# Redesigning a minibinder against a Peptoniphilus HAD-IA family hydrolase

Target sequence: MDLIIFDLDGTLVDSMSYWRNLTIDFLGARNLKISTEVLHFLNTYNLKLSIGFLKDYYKLRESFDQLYSEFDNRIIDFYSNKVKLKDGALKILKYFKERGLKIVLGTSTNEEYARIPLEKFGLKKYVEDINTVENIGTTKNKAEFFHILCKKYGILEKSSYLVDDSFIALRSAKEAGLVTIGIYDENSKDTWEDIKRENPHSIKNLLDLKNI

Starting binder sequence: DKYSDEDYERFMRIMYVLRSIVKEKIENGEEIDLDEILEEFKERAGMSEEEFEELKDFLKAAIRVFVKEFRKENQ

Computed backbone of the complex, before any changes:
Amino acid sequence: MDLIIFDLDGTLVDSMSYWRNLTIDFLGARNLKISTEVLHFLNTYNLKLSIGFLKDYYKLRESFDQLYSEFDNRIIDFYSNKVKLKDGALKILKYFKERGLKIVLGTSTNEEYARIPLEKFGLKKYVEDINTVENIGTTKNKAEFFHILCKKYGILEKSSYLVDDSFIALRSAKEAGLVTIGIYDENSKDTWEDIKRENPHSIKNLLDLKNI
Amino acid sequence: DKYSDEDYERFMRIMYVLRSIVKEKIENGEEIDLDEILEEFKERAGMSEEEFEELKDFLKAAIRVFVKEFRKENQ
Repeated sequence: MDLIIFDLDGTLVDSMSYWRNLTIDFLGARNLKISTEVLHFLNTYNLKLSIGFLKDYYKLRESFDQLYSEFDNRIIDFYSNKVKLKDGALKILKYFKERGLKIVLGTSTNEEYARIPLEKFGLKKYVEDINTVENIGTTKNKAEFFHILCKKYGILEKSSYLVDDSFIALRSAKEAGLVTIGIYDENSKDTWEDIKRENPHSIKNLLDLKNI
Repeated sequence: DKYSDEDYERFMRIMYVLRSIVKEKIENGEEIDLDEILEEFKERAGMSEEEFEELKDFLKAAIRVFVKEFRKENQ
């Protein structure tokens, strides 16, 4: 039995523009200026570090908990009401399930948010488990994350696959010995040439996975 | 795109230098002095006075976040 690990954001769901715009909309509602460095910080660090930074940098009077609740409510609303599947996501998950692959998520997104599109789009019948930084205890930026997943499911690294739009996650999975498939997302176009060069497979459409 | 690979690489180098200074201070049990950290950063990064003044408030907020992060890691 082979293991296939899917990323969620930018891979199964079309959500990366929303994550970018979340901060822009938040700051715009407060008439706060946005700089390149602020955007880079928010794209690099997790939500809690990012909120702490925003509160300090912009001298926001709301408490950390108030700011966190505002972002939390917006994220829940997005995943509940606005997010769309990437083209071919449902079909490719069904295709692999019918062929006896074990299908799981490996995501940097909190489990509570990741569960929403799985339920909304009926993906839970194909995706058997949600693996996050929080419940695994390490990041997708380390080979350790993928070793833990392979051990968890009792499947060898060489029989395990990662589908992801993140250059760093793909590199880490390759270091762990997984077969890596880079998928194009417009919001990761800066690394697309590196993804194509450093991974054995790269695709622009999820249904292209049938050819691998 | 305004956020080229060069811009992001520069950002990451700035963050690396800044985090390294904060990490050293926390690990050595030193008192955190923002002005001292900023002067040490300016020297290590080789940053012009003009660029430093433009980024100063950003750097201060980043230092405070990293101090909190490393204190939790060392508990």

All structures and binding effects described here come from computation rather than measurement.

## Tyrosine 8 to phenylalanine, methionine 15 to arginine, valine 65 to isoleucine, glutamate 69 to aspartate

The starting binder serves as the reference. In its first helix, Tyr8 touches target His40 and hydrogen-bonds to Thr44, while Met15 meets target Phe41. In its third, Val65 contacts target Leu49, Gly52 and Phe53, and Glu69 touches Leu49.

Predicted affinity decreases sharply, and no reliable pose emerges. Losing the tyrosine hydroxyl and putting charge against an aromatic ring are both plausible causes.

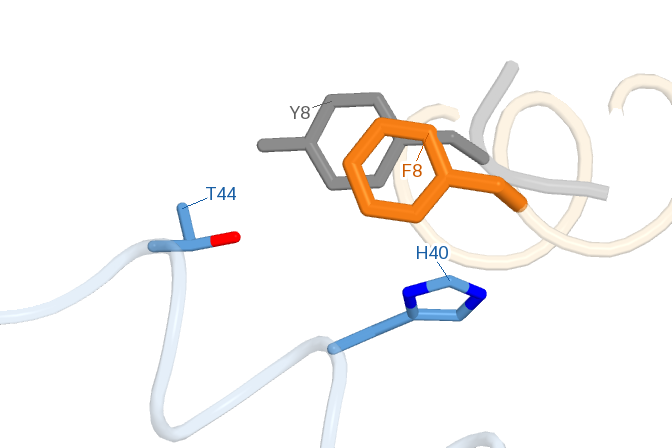
Tyrosine 8 to phenylalanine overlaid near target His40 and Thr44, with the old side chain gray, the new one orange and target residues blue. In every panel, a dashed line is a polar contact in that particular model; some don't hold up in repeat predictions, and the text doesn't count them.

## Aspartate 5 to leucine, phenylalanine 11 to glutamine

Binder Asp5 lies near the like-charged target Asp194, and Phe11 rests against target His40, Phe41 and Thr44.

This candidate is predicted to weaken binding greatly. Leu5 contacts target Phe167 and Asp194, while Gln11 meets Glu37 and His40. Binder Tyr3 gains a hydrogen bond to His40, but Tyr8 loses its bond to Thr44. Losing aromatic packing at position 11 may outweigh any relief of repulsion.

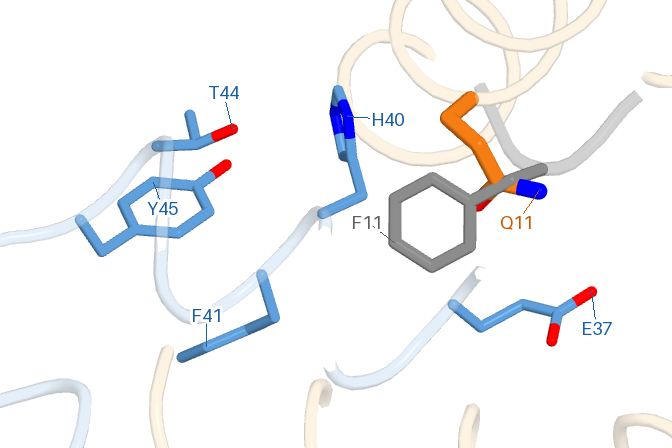
Phenylalanine 11 to glutamine, with target His40, Phe41 and Thr44.

## Tyrosine 3 to proline, leucine 55 to tyrosine, alanine 61 to arginine, phenylalanine 66 to glutamate

Binder Tyr3, in a loop, touches target Thr36, and Leu55 touches Glu37. Binder Ala61 fits against target Phe53, Asp56 and Tyr57, while Phe66 meets Phe41 and Tyr45.

Predicted affinity falls steeply, leaving the binder's placement uncertain. Arginine may overcrowd the alanine site, and glutamate seems a poor partner for two aromatic rings.

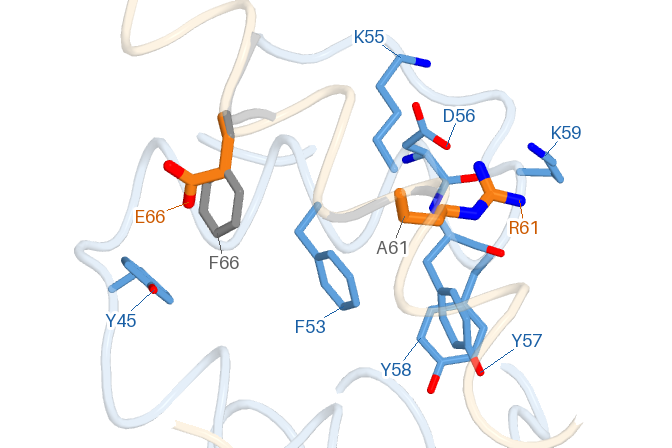
Alanine 61 to arginine and phenylalanine 66 to glutamate, overlaid near target Tyr45, Phe53 and Asp56.

## Aspartate 1 to serine, arginine 10 to serine, alanine 61 to phenylalanine, phenylalanine 66 to lysine

Binder Asp1 has no steady partner, whereas Arg10 forms a salt bridge with target Glu37. Binder Ala61 and Phe66 adjoin target Phe53 and Phe41, respectively.

The swaps are predicted to weaken binding severely, with no dependable pose. Bulk at 61 and charge at 66 are again suspects, as is the lost salt bridge.

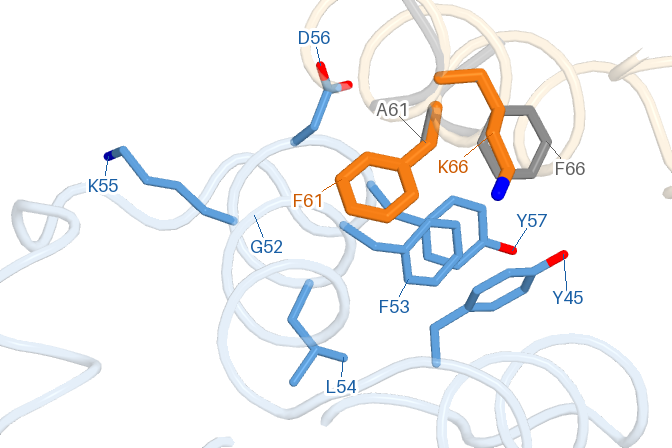
Alanine 61 to phenylalanine and phenylalanine 66 to lysine, overlaid near target Tyr45, Phe53 and Tyr57.

## Aspartate 7 to glutamate, phenylalanine 58 to valine

Binder Asp7 grazes target His40, and Phe58 sits against target Glu37, Phe41 and Phe53.

Predicted affinity is essentially unchanged, so the reference stays. Glu7 remains peripheral, and Val58 contacts target Glu37, Phe53 and Tyr57. A smaller hydrophobic side chain apparently suffices here.

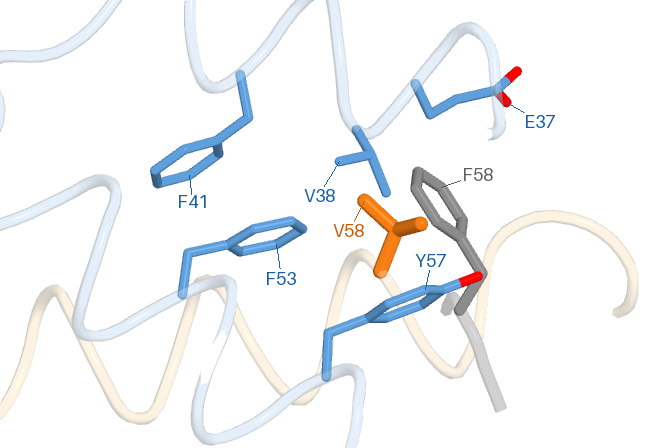
Phenylalanine 58 to valine, with target Glu37, Phe41, Phe53 and Tyr57.

## Phenylalanine 11 to tyrosine, methionine 12 to alanine, phenylalanine 58 to tyrosine, alanine 61 to valine

Both binder phenylalanines contact target Phe41. Binder Met12 touches target Thr44, and Ala61 meets Phe53, Asp56 and Tyr57.

A large decrease in predicted affinity follows, without a credible pose. The added hydroxyls may lack hydrogen-bond partners, or valine may be too broad for position 61.

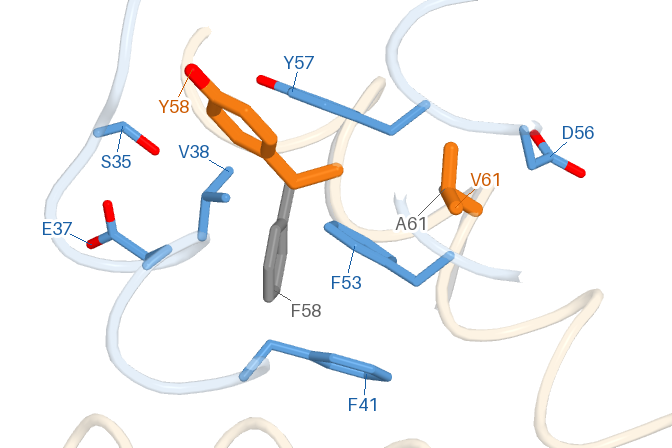
Phenylalanine 58 to tyrosine and alanine 61 to valine, overlaid near target Phe41, Phe53 and Tyr57.

## Phenylalanine 58 to tyrosine, glutamate 69 to valine

Binder Phe58 contacts target Glu37, Phe41 and Phe53, and Glu69 lies against Leu49.

Predicted affinity again decreases heavily, and the pose is unresolved. Tyrosine may fit poorly at 58, although the swap at 69 could also be responsible.

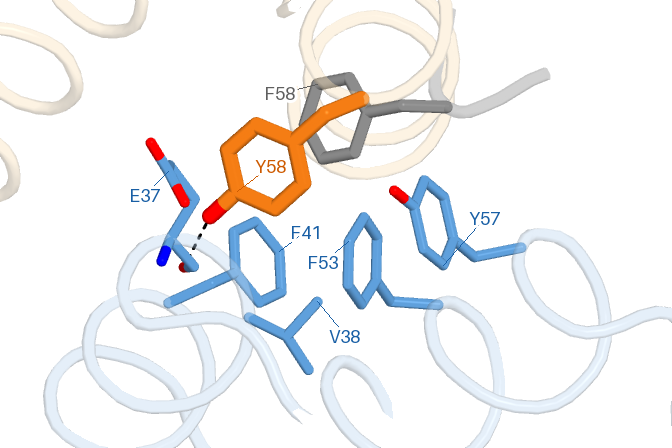
Phenylalanine 58 to tyrosine, with target Glu37, Phe41 and Phe53.

## Isoleucine 14 to arginine, glutamate 54 to aspartate, aspartate 57 to asparagine, phenylalanine 58 to leucine

Binder Ile14 and Glu54 make no lasting target contacts, and Asp57 only brushes target Tyr57. Of these four binder residues, only Phe58 is well engaged.

Predicted affinity holds about level, and the reference is kept. Leu58 contacts target Glu37, Val38, Phe53 and Tyr57, while the other three remain marginal. Like valine, leucine seems to preserve enough nonpolar packing.

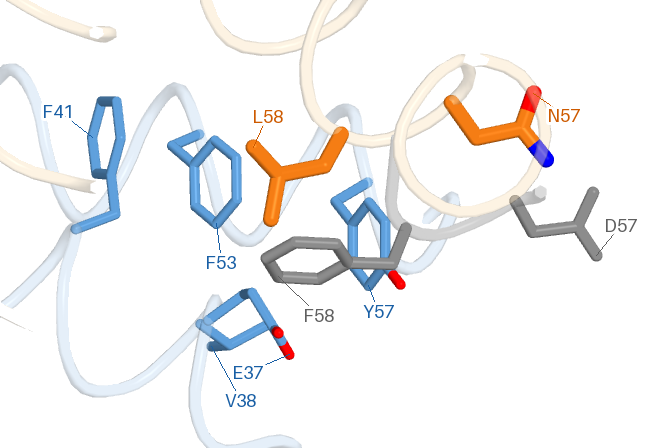
Phenylalanine 58 to leucine and aspartate 57 to asparagine, with target Val38, Phe53 and Tyr57.

## Tyrosine 3 to alanine, arginine 64 to tyrosine

Binder Tyr3 touches target Thr36, and Arg64 forms a salt bridge with target Asp56.

The pair is predicted to weaken binding markedly, and no trustworthy pose results. Tyrosine cannot replace the charge pairing, though shortening residue 3 may also contribute.

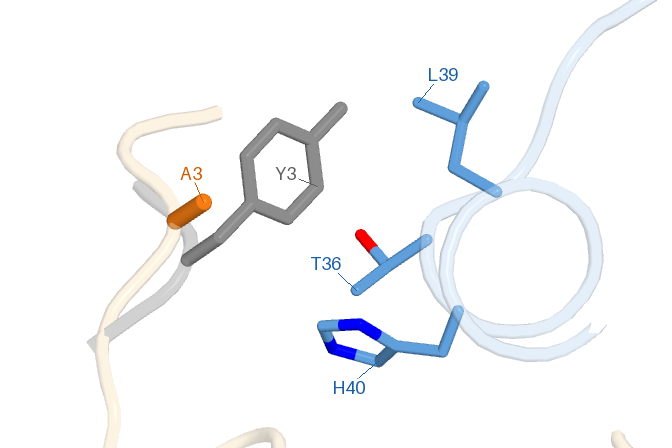
Tyrosine 3 to alanine, overlaid near target Thr36, Leu39 and His40.

## Arginine 19 to serine, phenylalanine 58 to leucine

Binder Arg19 just reaches target Tyr45, while Phe58 meets Glu37, Phe41 and Phe53.

Predicted affinity drops substantially, with the binder's position left unclear. Leu58 is tolerated in another combination, so suspicion falls on losing Arg19, but its faint contact does not explain the result.

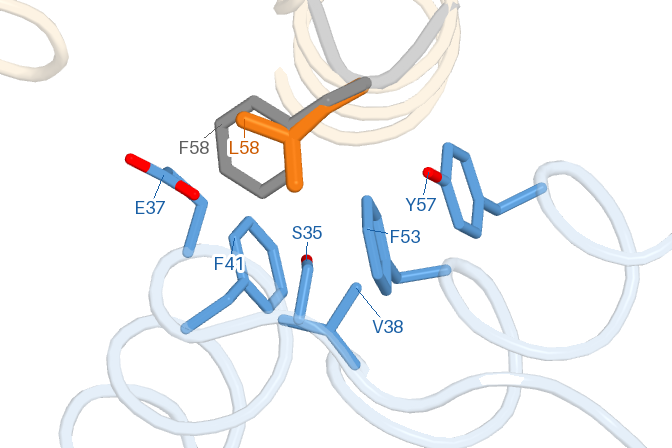
Phenylalanine 58 to leucine, overlaid near target Glu37, Phe41 and Phe53.

## Methionine 12 to lysine, phenylalanine 58 to histidine

Binder Met12 rests on target Thr44, and Phe58 adjoins the rings of target Phe41 and Phe53.

These swaps are predicted to weaken binding considerably and yield no convincing pose. Both make nonpolar contact residues more polar, which may raise the cost of burying them.

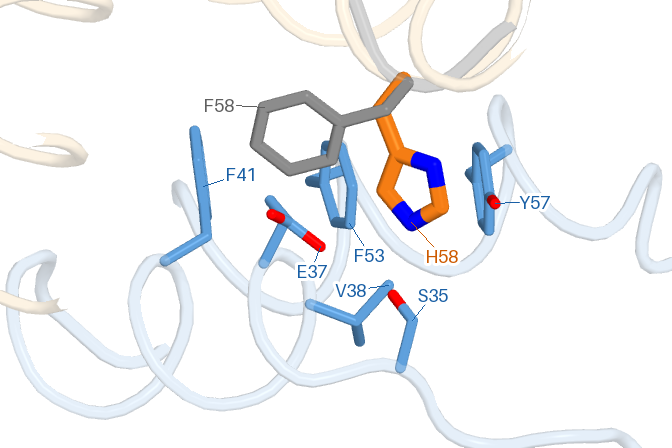
Phenylalanine 58 to histidine, overlaid near target Glu37, Phe41 and Phe53.

## Phenylalanine 11 to isoleucine, arginine 64 to tyrosine

Binder Phe11 covers target His40, Phe41 and Thr44, while Arg64 pairs with Asp56.

Predicted affinity decreases greatly, and no pose is well supported. The salt bridge is removed again, and isoleucine may not reproduce the flat ring's packing.

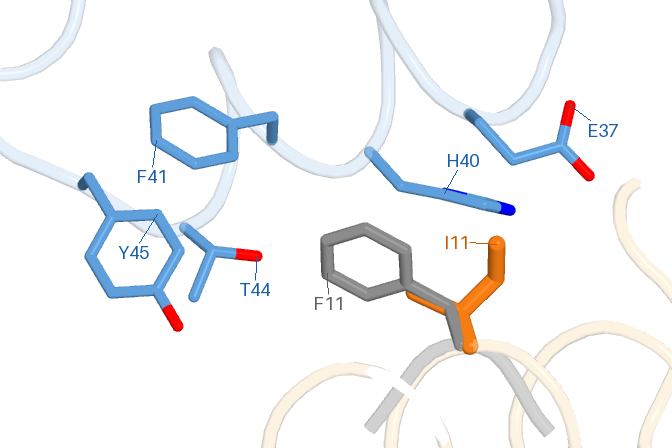
Phenylalanine 11 to isoleucine, overlaid near target His40, Phe41 and Thr44.

## Aspartate 1 to arginine, tyrosine 8 to glycine, methionine 15 to phenylalanine, arginine 64 to proline

Binder Asp1 is unengaged, Tyr8 hydrogen-bonds to target Thr44, Met15 touches Phe41, and Arg64 pairs with Asp56.

The candidate is predicted to weaken binding sharply. It adopts a different pose, with Phe15 against target Gly52, Phe53 and Asp56 and little or no contact from the other swapped residues. Two polar anchors disappear, and glycine and proline may destabilize their helices.

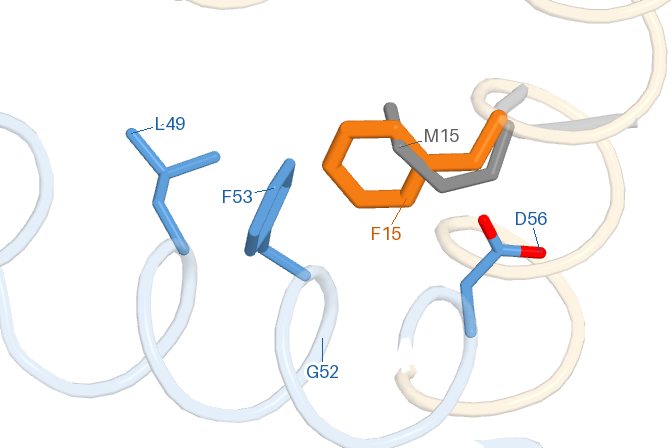
Methionine 15 to phenylalanine, with the old binder overlaid on the new pose near target Gly52, Phe53 and Asp56.

## Tyrosine 16 to aspartate, leucine 55 to serine, alanine 61 to serine, lysine 68 to asparagine

Binder Tyr16 and Lys68 have no steady target partners. Binder Leu55 touches target Glu37, and Ala61 meets Phe53, Asp56 and Tyr57.

Predicted affinity increases, and this candidate becomes the reference with all four swaps. Asp16 forms a salt bridge with target Lys142, and Ser55 hydrogen-bonds to Glu37. Ser61 keeps alanine's contacts while hydrogen-bonding to target Asp56 and the Tyr57 backbone. Asn68 stays unengaged. Adding polar partners with little bulk probably helps, although no single swap can be credited.

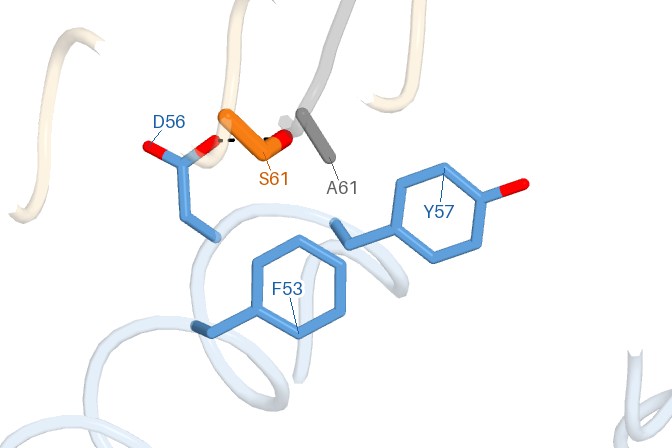
Alanine 61 to serine, with target Phe53, Asp56 and Tyr57.

## Aspartate 5 to proline, phenylalanine 58 to valine

In the new reference, binder Asp5 still lies near target Asp194, and Phe58 contacts Glu37, Phe41 and Phe53.

The pair is predicted to strengthen binding, and both swaps enter the reference. Pro5 nestles against target Phe167 and Thr191, and Val58 meets Glu37, Phe53 and Tyr57. Binder Tyr3 now reaches target Thr191, and Ala62 reaches Phe41.

Proline removes a like charge and is often tolerated at the start of a helix. It may drive the gain, since the earlier Val58 candidate is neutral, but the backgrounds differ.

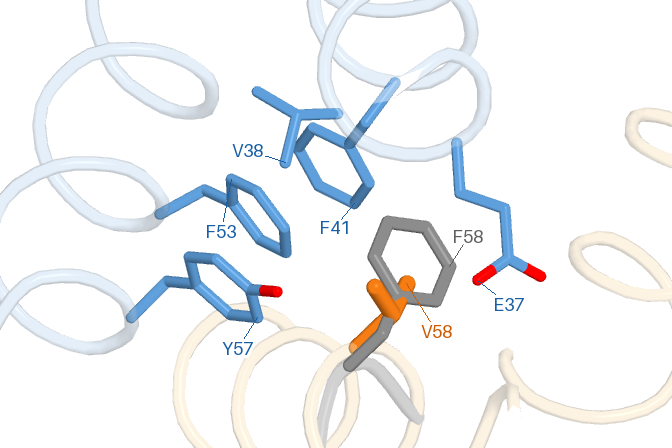
Phenylalanine 58 to valine, with target Glu37, Phe41, Phe53 and Tyr57.

## Glutamate 54 to proline, valine 58 to tryptophan

Binder Glu54 grazes target Glu37, while Val58 fits against Glu37, Phe53 and Tyr57.

Predicted affinity decreases steeply, with no reliable pose, so neither swap is kept. Tryptophan may overfill the site, and proline may distort the third helix.

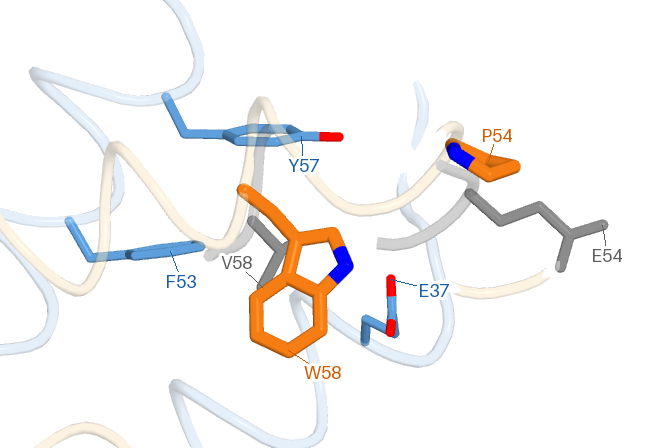
Valine 58 to tryptophan and glutamate 54 to proline, overlaid near target Glu37, Phe53 and Tyr57.

## The resulting design

The best design carries Pro5, Asp16, Ser55, Val58, Ser61 and Asn68. Its predicted affinity is far above that of the starting binder, and its interface is modelled with confidence.

Final sequence: DKYSPEDYERFMRIMDVLRSIVKEKIENGEEIDLDEILEEFKERAGMSEEEFEESKDVLKSAIRVFVNEFRKENQ

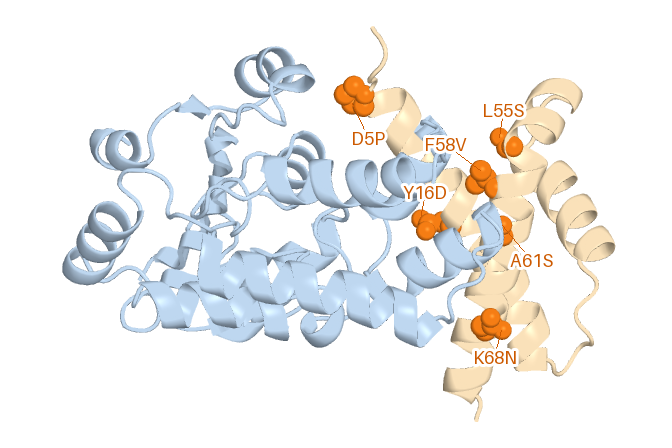
The final complex, with the target pale blue, the binder pale orange and side chains differing from the start as orange spheres.

## What this target wants from a binder

The predictions favor nonpolar packing against target Phe41, Tyr45, Leu49 and Phe53, supplied by binder Phe11, Met15, Val65 and Phe66. Binder position 58 accommodates valine, leucine or phenylalanine, position 61 suits a small residue such as serine, and proline fits position 5 beside target Phe167.

Around this core, they favor matched polar groups. Binder Tyr8 hydrogen-bonds to target Thr44, Ser55 to Glu37 and Ser61 to Asp56. Salt bridges join binder Glu9, Asp16 and Arg64 to target Arg171, Lys142 and Asp56, respectively.

The models argue against bulk at binder position 61, charge at 15 or 66, and tyrosine, histidine or tryptophan at 58. They also discourage replacing Tyr8, Phe11, Arg64 and possibly Arg19. Because every candidate combines swaps, each of these preferences remains an inference.